The target is the S1 motif domain of polyribonucleotide nucleotidyltransferase from Endomicrobium trichonymphae.

Target sequence: GKIYKSRVTKIMAFGAFAEILPGKEGLIHISQLSNRHTKRVEDVVKEGDEVKVKVIEIDKQGRINLSIK

Starting nanobody, numbered sequentially along the chain: QVQLVESGGGLVQAGDSLRLSCAASGRTSSLKAMAWFRQAPGKEREFVAAIQLSSGKTYYADSVRGRFTISKDNAKNTVNLRMNSLKSEDTAIYYCAASRYFIWDVEDFEDLVDYWGQGTQVTVSS

The two are predicted to dock like this:
Amino acid sequence: GKIYKSRVTKIMAFGAFAEILPGKEGLIHISQLSNRHTKRVEDVVKEGDEVKVKVIEIDKQGRINLSIK
Amino acid sequence: QVQLVESGGGLVQAGDSLRLSCAASGRTSSLKAMAWFRQAPGKEREFVAAIQLSSGKTYYADSVRGRFTISKDNAKNTVNLRMNSLKSEDTAIYYCAASRYFIWDVEDFEDLVDYWGQGTQVTVSS
Repeated sequence: GKIYKSRVTKIMAFGAFAEILPGKEGLIHISQLSNRHTKRVEDVVKEGDEVKVKVIEIDKQGRINLSIK
Repeated sequence: QVQLVESGGGLVQAGDSLRLSCAASGRTSSLKAMAWFRQAPGKEREFVAAIQLSSGKTYYADSVRGRFTISKDNAKNTVNLRMNSLKSEDTAIYYCAASRYFIWDVEDFEDLVDYWGQGTQVTVSS
């Protein structure tokens, strides 16, 4: 649930990767980019954008799930 | 900076087994995943197998599932690809790949690769 200032590092069809701490990236899934349905990730964010994100889950593999919401 | 060095390639007969190794050196603590890709003459590079370094979870292309096994050493800086029941269709240059990103979708993983090895030739003769 912790909130981080992040930087978008990579855009994929399924979401955007964002760095929350040095060497720590999470994924903002396309469904987590806004409260509305997002058709394309690049309509909401671009590489290099600074965005405030919340950590919503860290799964069993250690993958960090992020949300802009 | 990470360097990847493949070894173990060669010429073998159909039905044989071969083991490829990939040693990672440099700033390897940032790596989250390692993988093997291959490229046959005249074809696009294709995904073969991958491993999530923290969990050990593995992923395989359908064409190699059941025949190839990716594994890591406990040191997590070396991954191996054991290739059993080799076919002429497996002839290719095999590339080691590494990423600072976790694997989320194997179909898109190639775009997340940060480091590539130089490749090792595997040739399967009939």

All structures here are computed, and every statement about binding is a prediction drawn from a modeled interface, not a measurement.

Round 1. The nanobody's Q52, in CDR2, forms a hydrogen bond with the target's Q61. What happens with Q to E at position 52?

Result: The substitution is predicted to weaken binding, and the model no longer settles on a reliable pose. Glutamate has nearly the shape of glutamine, but it carries a negative charge and its side chain cannot donate a hydrogen bond, which may suit this spot poorly. The starting sequence remains the working design.

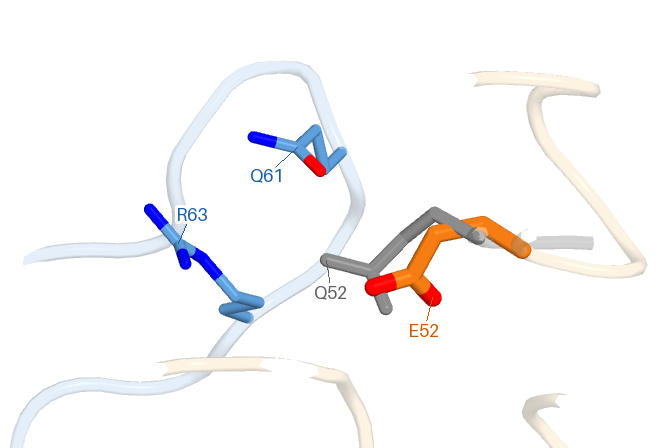
Q to E at position 52 near Q61 and R63, with the old side chain gray, the new one orange and the target's residues blue. The close-ups each come from a single predicted structure, whose polar contacts are dashed; the description keeps to bonds found in a majority of the models.

Round 2. In CDR3, Y101 hydrogen-bonds to the target's T9 and rests against its K10, F17 and E25. How does Y to L at position 101 fare?

Result: Predicted binding is weaker, and the placement of the nanobody becomes uncertain. Leucine is shorter and has no polar tip, so it probably cannot span this partly polar patch of strand residues. Y101 stays.

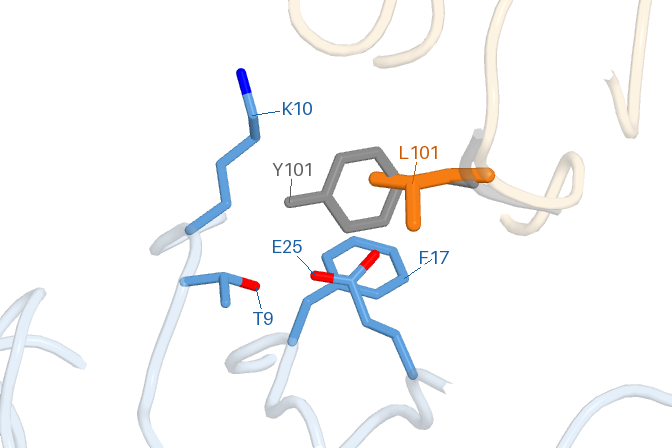
Y to L at position 101, with the target's T9, K10, F17 and E25.

Round 3. K57, in CDR2, only grazes the target's Q61. What does reversing its charge, with K to D at position 57, do?

Result: Predicted binding is essentially unchanged. D57 lies against Q61 and gains a hydrogen bond to it, but an exposed bond of this kind may be worth little more than the bonds to water it replaces. The working design keeps K57.

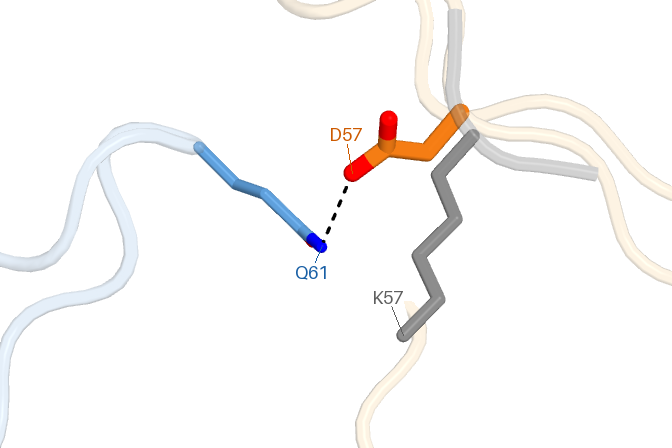
K to D at position 57, beside the target's Q61.

Round 4. Q52 bonds to the target's Q61, while W104 in CDR3 spreads over the target's F14, F17, L27, R63, I64 and N65. What follows from Q to N at position 52 together with W to Y at position 104?

Result: The variant is expected to bind about as well as the working design, and is not adopted. N52 scarcely reaches Q61, and Y104 keeps F14, F17, L27 and R63 but loses I64 and N65. A smaller aromatic ring apparently covers the core of this patch. The hydrogen bond from position 52 also looks dispensable, which points to charge as the trouble in round 1.

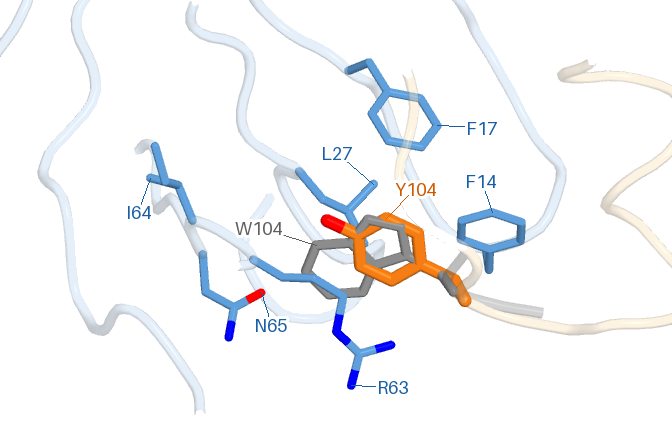
W to Y at position 104, among the target's F14, F17, L27, R63, I64 and N65.

Round 5. In CDR3, R100 brushes the target's E25, and L112 sits against the target's K10, M12 and F17. What comes of R to K at position 100 with L to I at position 112?

Result: The pair is predicted to strengthen binding, and both substitutions enter the working design. K100 is just as marginal a contact, and I112 keeps K10 and M12 but leaves F17. Elsewhere, the nanobody's S55 gains a hydrogen bond to Q61, and its D111 loses a backbone hydrogen bond to K10. These contacts do not readily explain the gain, and this round cannot assign it to either substitution.

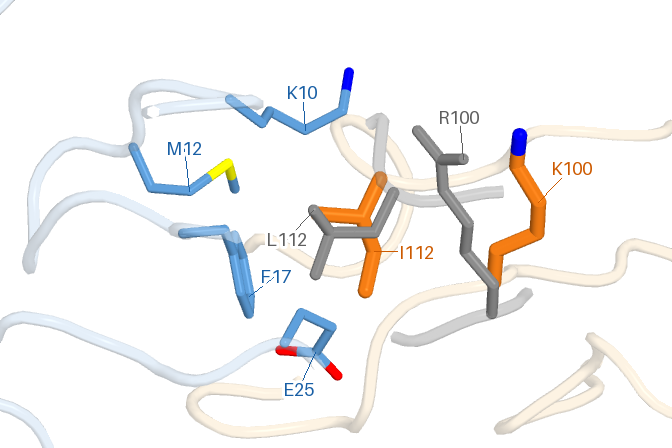
L to I at position 112 and R to K at position 100, with the target's K10, M12, F17 and E25.

Round 6. F102, in CDR3, lies against the target's G62 and R63. What is the effect of F to L at position 102?

Result: The variant is expected to be a much weaker binder, with no dependable pose, so F102 is kept. A flat ring can lie closely over a glycine and along an arginine side chain. Branched leucine, though also hydrophobic, probably fits that surface badly.

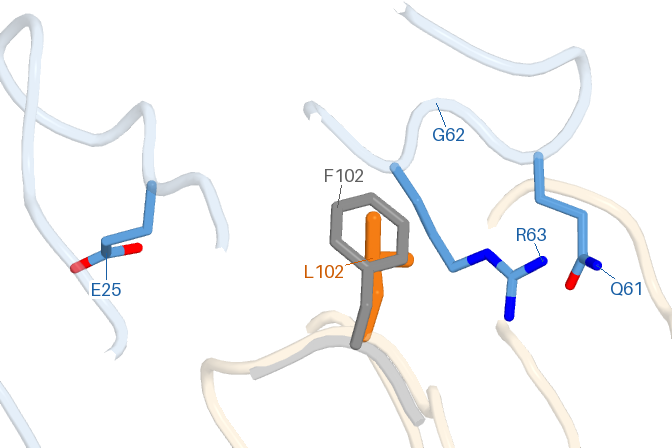
F to L at position 102, near the target's E25, Q61, G62 and R63.

Round 7. S55, in CDR2, touches the target's Q61 and hydrogen-bonds to it, and F102 covers the target's G62 and R63. What about S to V at position 55 with F to M at position 102?

Result: Together they are predicted to stabilize the complex, and both are carried forward. V55 gives up the hydrogen bond but stays against Q61, while M102 touches Q61 as well as G62 and R63. Flexible, unbranched methionine may adapt to this surface where leucine could not, although either substitution could be behind the gain.

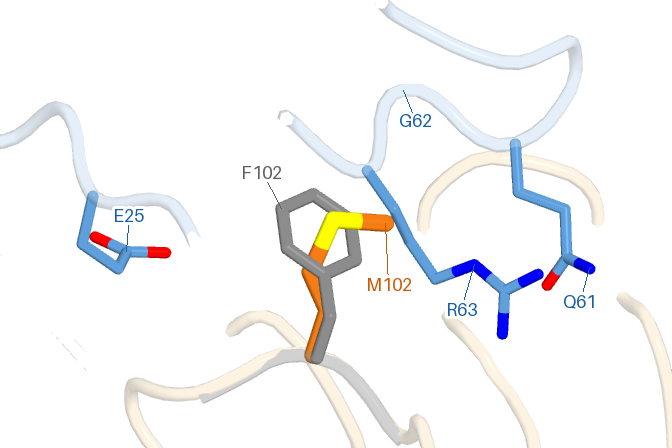
F to M at position 102, near the target's E25, Q61, G62 and R63.

Round 8. Y101 bonds to the target's T9 and contacts its K10, F17 and E25, and the backbone of I103 hydrogen-bonds to the target's R63. How does the complex respond to Y to I at position 101 with I to T at position 103?

Result: Predicted binding is far weaker, and the model cannot place the nanobody with confidence. Neither substitution is kept. Isoleucine, like leucine in round 2, lacks tyrosine's reach and polar end. Threonine could in principle keep a backbone hydrogen bond, but its share of the loss is unknown.

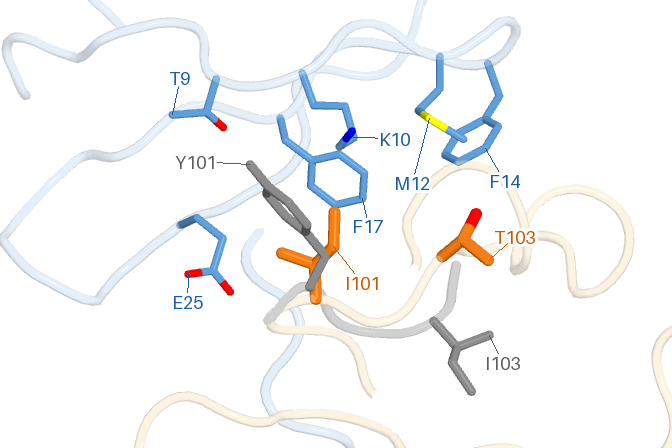
Y to I at position 101 and I to T at position 103, laid onto the earlier design's pose, with the target's T9, K10, M12, F14, F17 and E25.

Round 9. M102 contacts the target's Q61, G62 and R63, and I112 contacts the target's K10 and M12. Where do M to G at position 102 and I to L at position 112 lead?

Result: This combination is predicted to destabilize the complex and is set aside. G102 has no lasting contact with the target, while L112 regains F17. The nanobody's Y59 gains a hydrogen bond to Q61, but Y101 loses its bond to T9, W104 leaves I64, and D105 leaves F14. Glycine may loosen the whole CDR3 loop, though the change at 112 could also contribute.

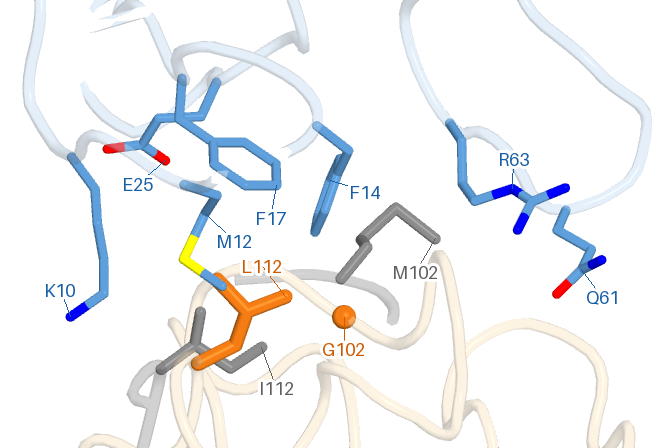
M to G at position 102 and I to L at position 112, with the target's K10, M12, F14, F17, E25, Q61 and R63.

Round 10. M102 still lies along the target's Q61, G62 and R63. What does M to F at position 102 do on its own?

Result: It is predicted to strengthen binding, and F102 returns to the working design. The ring touches only G62 and R63, so a close, rigid fit seems to matter more than a wider spread of contacts. The design now differs from that of round 5 only by V55, which credits valine with the gain in round 7.

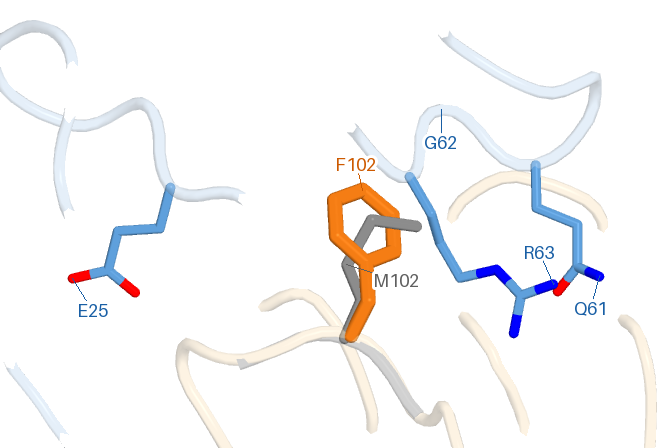
M to F at position 102, near the target's E25, Q61, G62 and R63.

Round 11. S54, in CDR2, forms a hydrogen bond with the backbone of the target's Q61. What happens with S to E at position 54?

Result: The substitution is predicted to weaken binding sharply, and no trustworthy pose emerges. Serine's small hydroxyl can approach a backbone closely, whereas glutamate probably crowds the target's loop and brings a charge near its carbonyl oxygen. S54 stays.

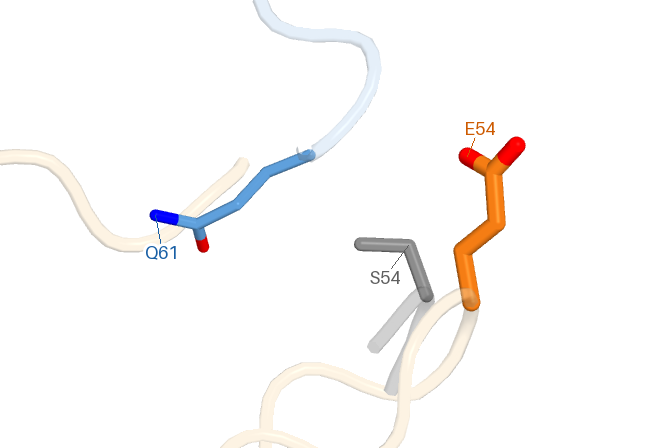
S to E at position 54, beside the target's Q61.

Round 12. F102 again covers the target's G62 and R63. How does F to P at position 102 fare?

Result: Predicted binding is much weaker, the pose is unresolved, and the working design stands. Proline removes the aromatic face and restricts the backbone, which may also disturb neighboring Y101 and I103.

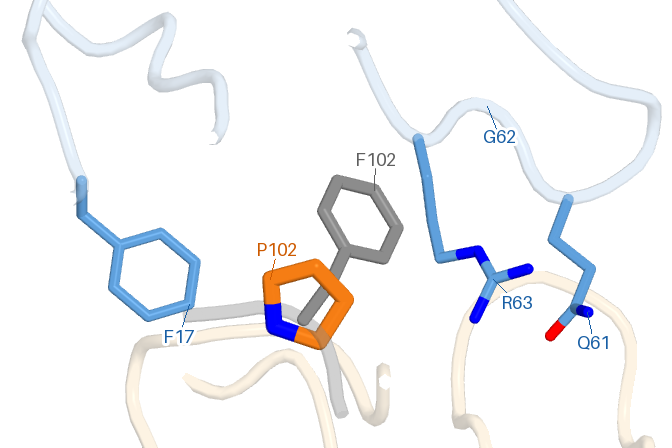
F to P at position 102, with the target's F17, Q61, G62 and R63.

Round 13. In the working design, D108 of CDR3 sits against the target's M12 and F14. What follows from D to Y at position 108?

Result: The variant is expected to be a stronger binder and becomes the working design. Y108 keeps M12 and F14 and adds A13. All are nonpolar, so an aromatic ring likely suits them better than a carboxylate, which is costly to shield from water.

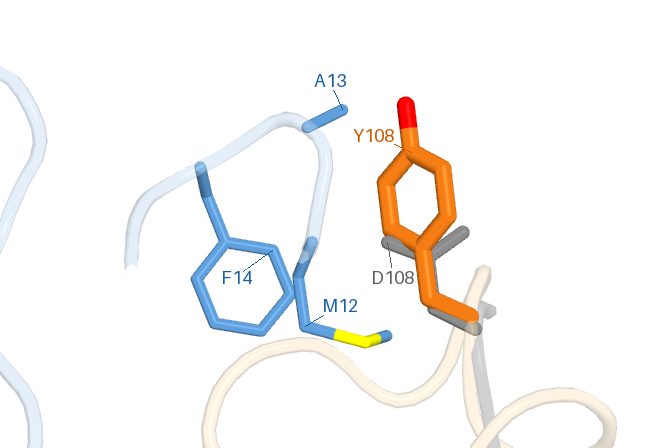
D to Y at position 108, against the target's M12, A13 and F14.

Round 14. W104 covers the target's F14, F17, L27, R63, I64 and N65, and D111 touches the target's M12. What comes of W to Y at position 104 with D to E at position 111?

Result: The pair is predicted to destabilize the complex and is dropped. Y104 keeps F14, F17, L27 and R63, loses N65, and meets I64 through a hydrogen bond to its backbone. E111 stays on M12, and its backbone bonds to K10. The new bonds may not repay the smaller ring, but Y104 was tolerated in round 4, so E111 or the altered background could be responsible.

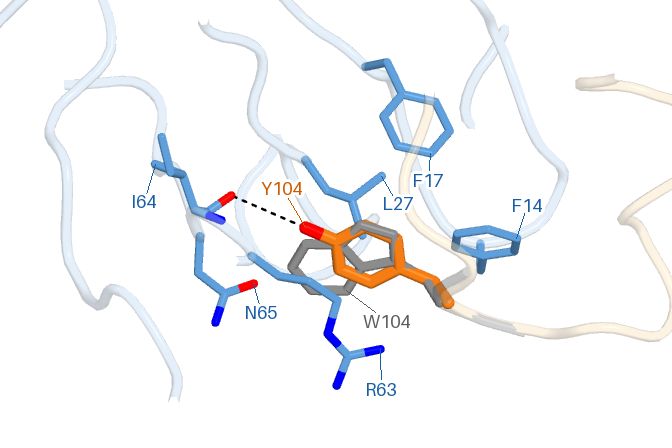
W to Y at position 104, among the target's F14, F17, L27, R63, I64 and N65.

Round 15. K57 makes only glancing contact with the target's Q61, and F102 rests on the target's G62 and R63. What is the effect of K to T at position 57 with F to Q at position 102?

Result: The variant is expected to be a far weaker binder, and neither substitution is retained. T57 remains peripheral. Q102 hydrogen-bonds to the backbone of Q61 and touches R63 but leaves G62, and the nanobody's K32 gains a salt bridge with the target's E25. Given the earlier rounds, losing the ring is the likelier cause, with the new polar contacts failing to compensate.

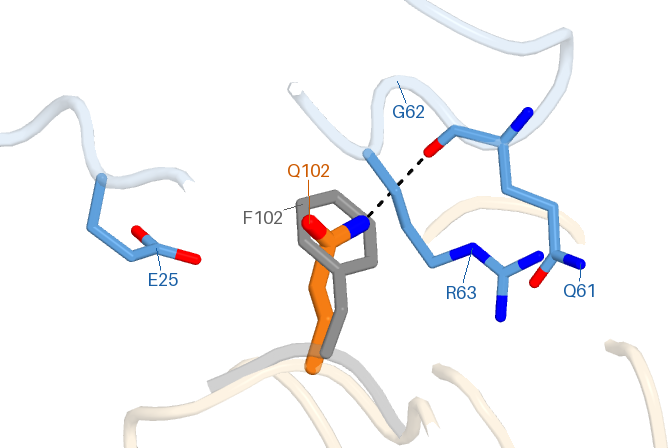
F to Q at position 102, near the target's E25, Q61, G62 and R63.

Round 16. Y101 bonds to the target's T9 and lies against its K10, F17 and E25, while D111 touches its M12. What about Y to R at position 101 with D to M at position 111?

Result: Predicted binding stays about level, so the working design is unchanged. R101 loses the bond to T9 but keeps the other contacts and forms a salt bridge with E25. M111 stays on M12, and I112 regains a contact with K10. Arginine seems to offer the reach and polar end that leucine and isoleucine lack, though the two substitutions might offset each other.

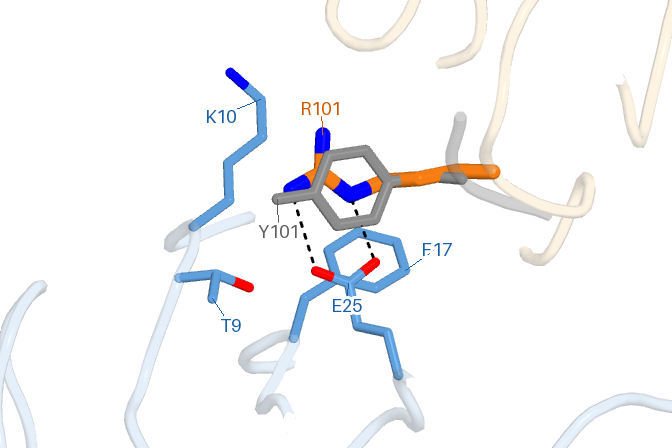
Y to R at position 101, with the target's T9, K10, F17 and E25.

Round 17. K100 is only just in contact with the target's E25. What does K to R at position 100 do?

Result: No appreciable change in binding is predicted, and K100 stays. Arginine makes the same slight contact, so either basic residue seems to serve. This suggests that I112 supplied the gain in round 5, although the background has since changed.

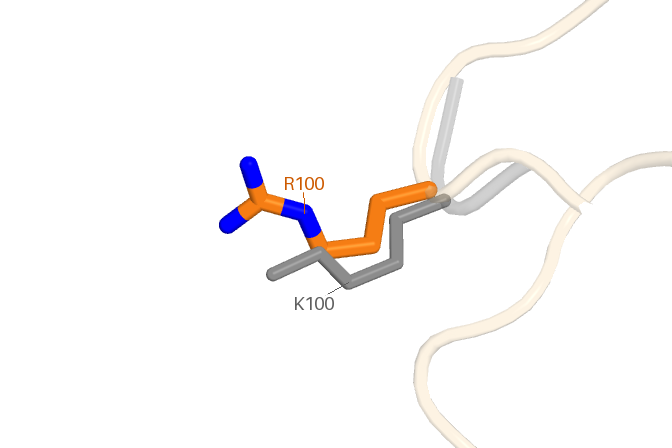
K to R at position 100, with no target residue close enough to be drawn.

The best design overall is the working design from round 13, which carries V55, K100, Y108 and I112. Its modeled interface is confident, and it is expected to be a much stronger binder than the starting nanobody.

Final sequence: QVQLVESGGGLVQAGDSLRLSCAASGRTSSLKAMAWFRQAPGKEREFVAAIQLSVGKTYYADSVRGRFTISKDNAKNTVNLRMNSLKSEDTAIYYCAASKYFIWDVEYFEDIVDYWGQGTQVTVSS

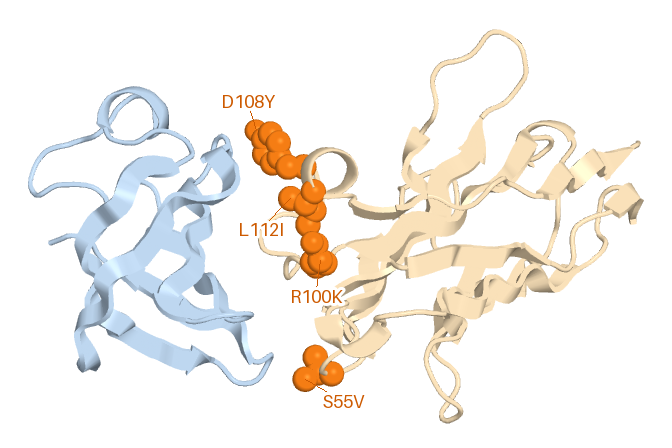
The whole final complex, with the target pale blue, the nanobody pale orange and the side chains that differ from the start as orange spheres.

What does this target want from a binder? The predictions favor an interface carried by aromatic residues in CDR3. Position 101 calls for a long side chain with a polar end across the target's T9, K10, F17 and E25: tyrosine, or possibly arginine. Position 102 does best with phenylalanine over G62 and R63, with methionine a lesser substitute, and the backbone of I103 bonds to R63 next door. Tryptophan at 104 covers the patch around the target's F14, F17 and L27 most fully, while the evidence on tyrosine there is mixed. The target's nonpolar M12, A13 and F14 favor tyrosine at 108, with isoleucine at 112 alongside M12.

In CDR2, the predictions favor a neutral amide at 52, serine at 54 and valine at 55, all around the target's Q61. Positions 57 and 100 appear tolerant of the changes tried. The models argue against glutamate at 52 or 54, short aliphatic side chains at 101, and leucine, proline and probably glycine or glutamine at 102. They also caution against trading a well-fitted nonpolar surface for extra hydrogen bonds or salt bridges.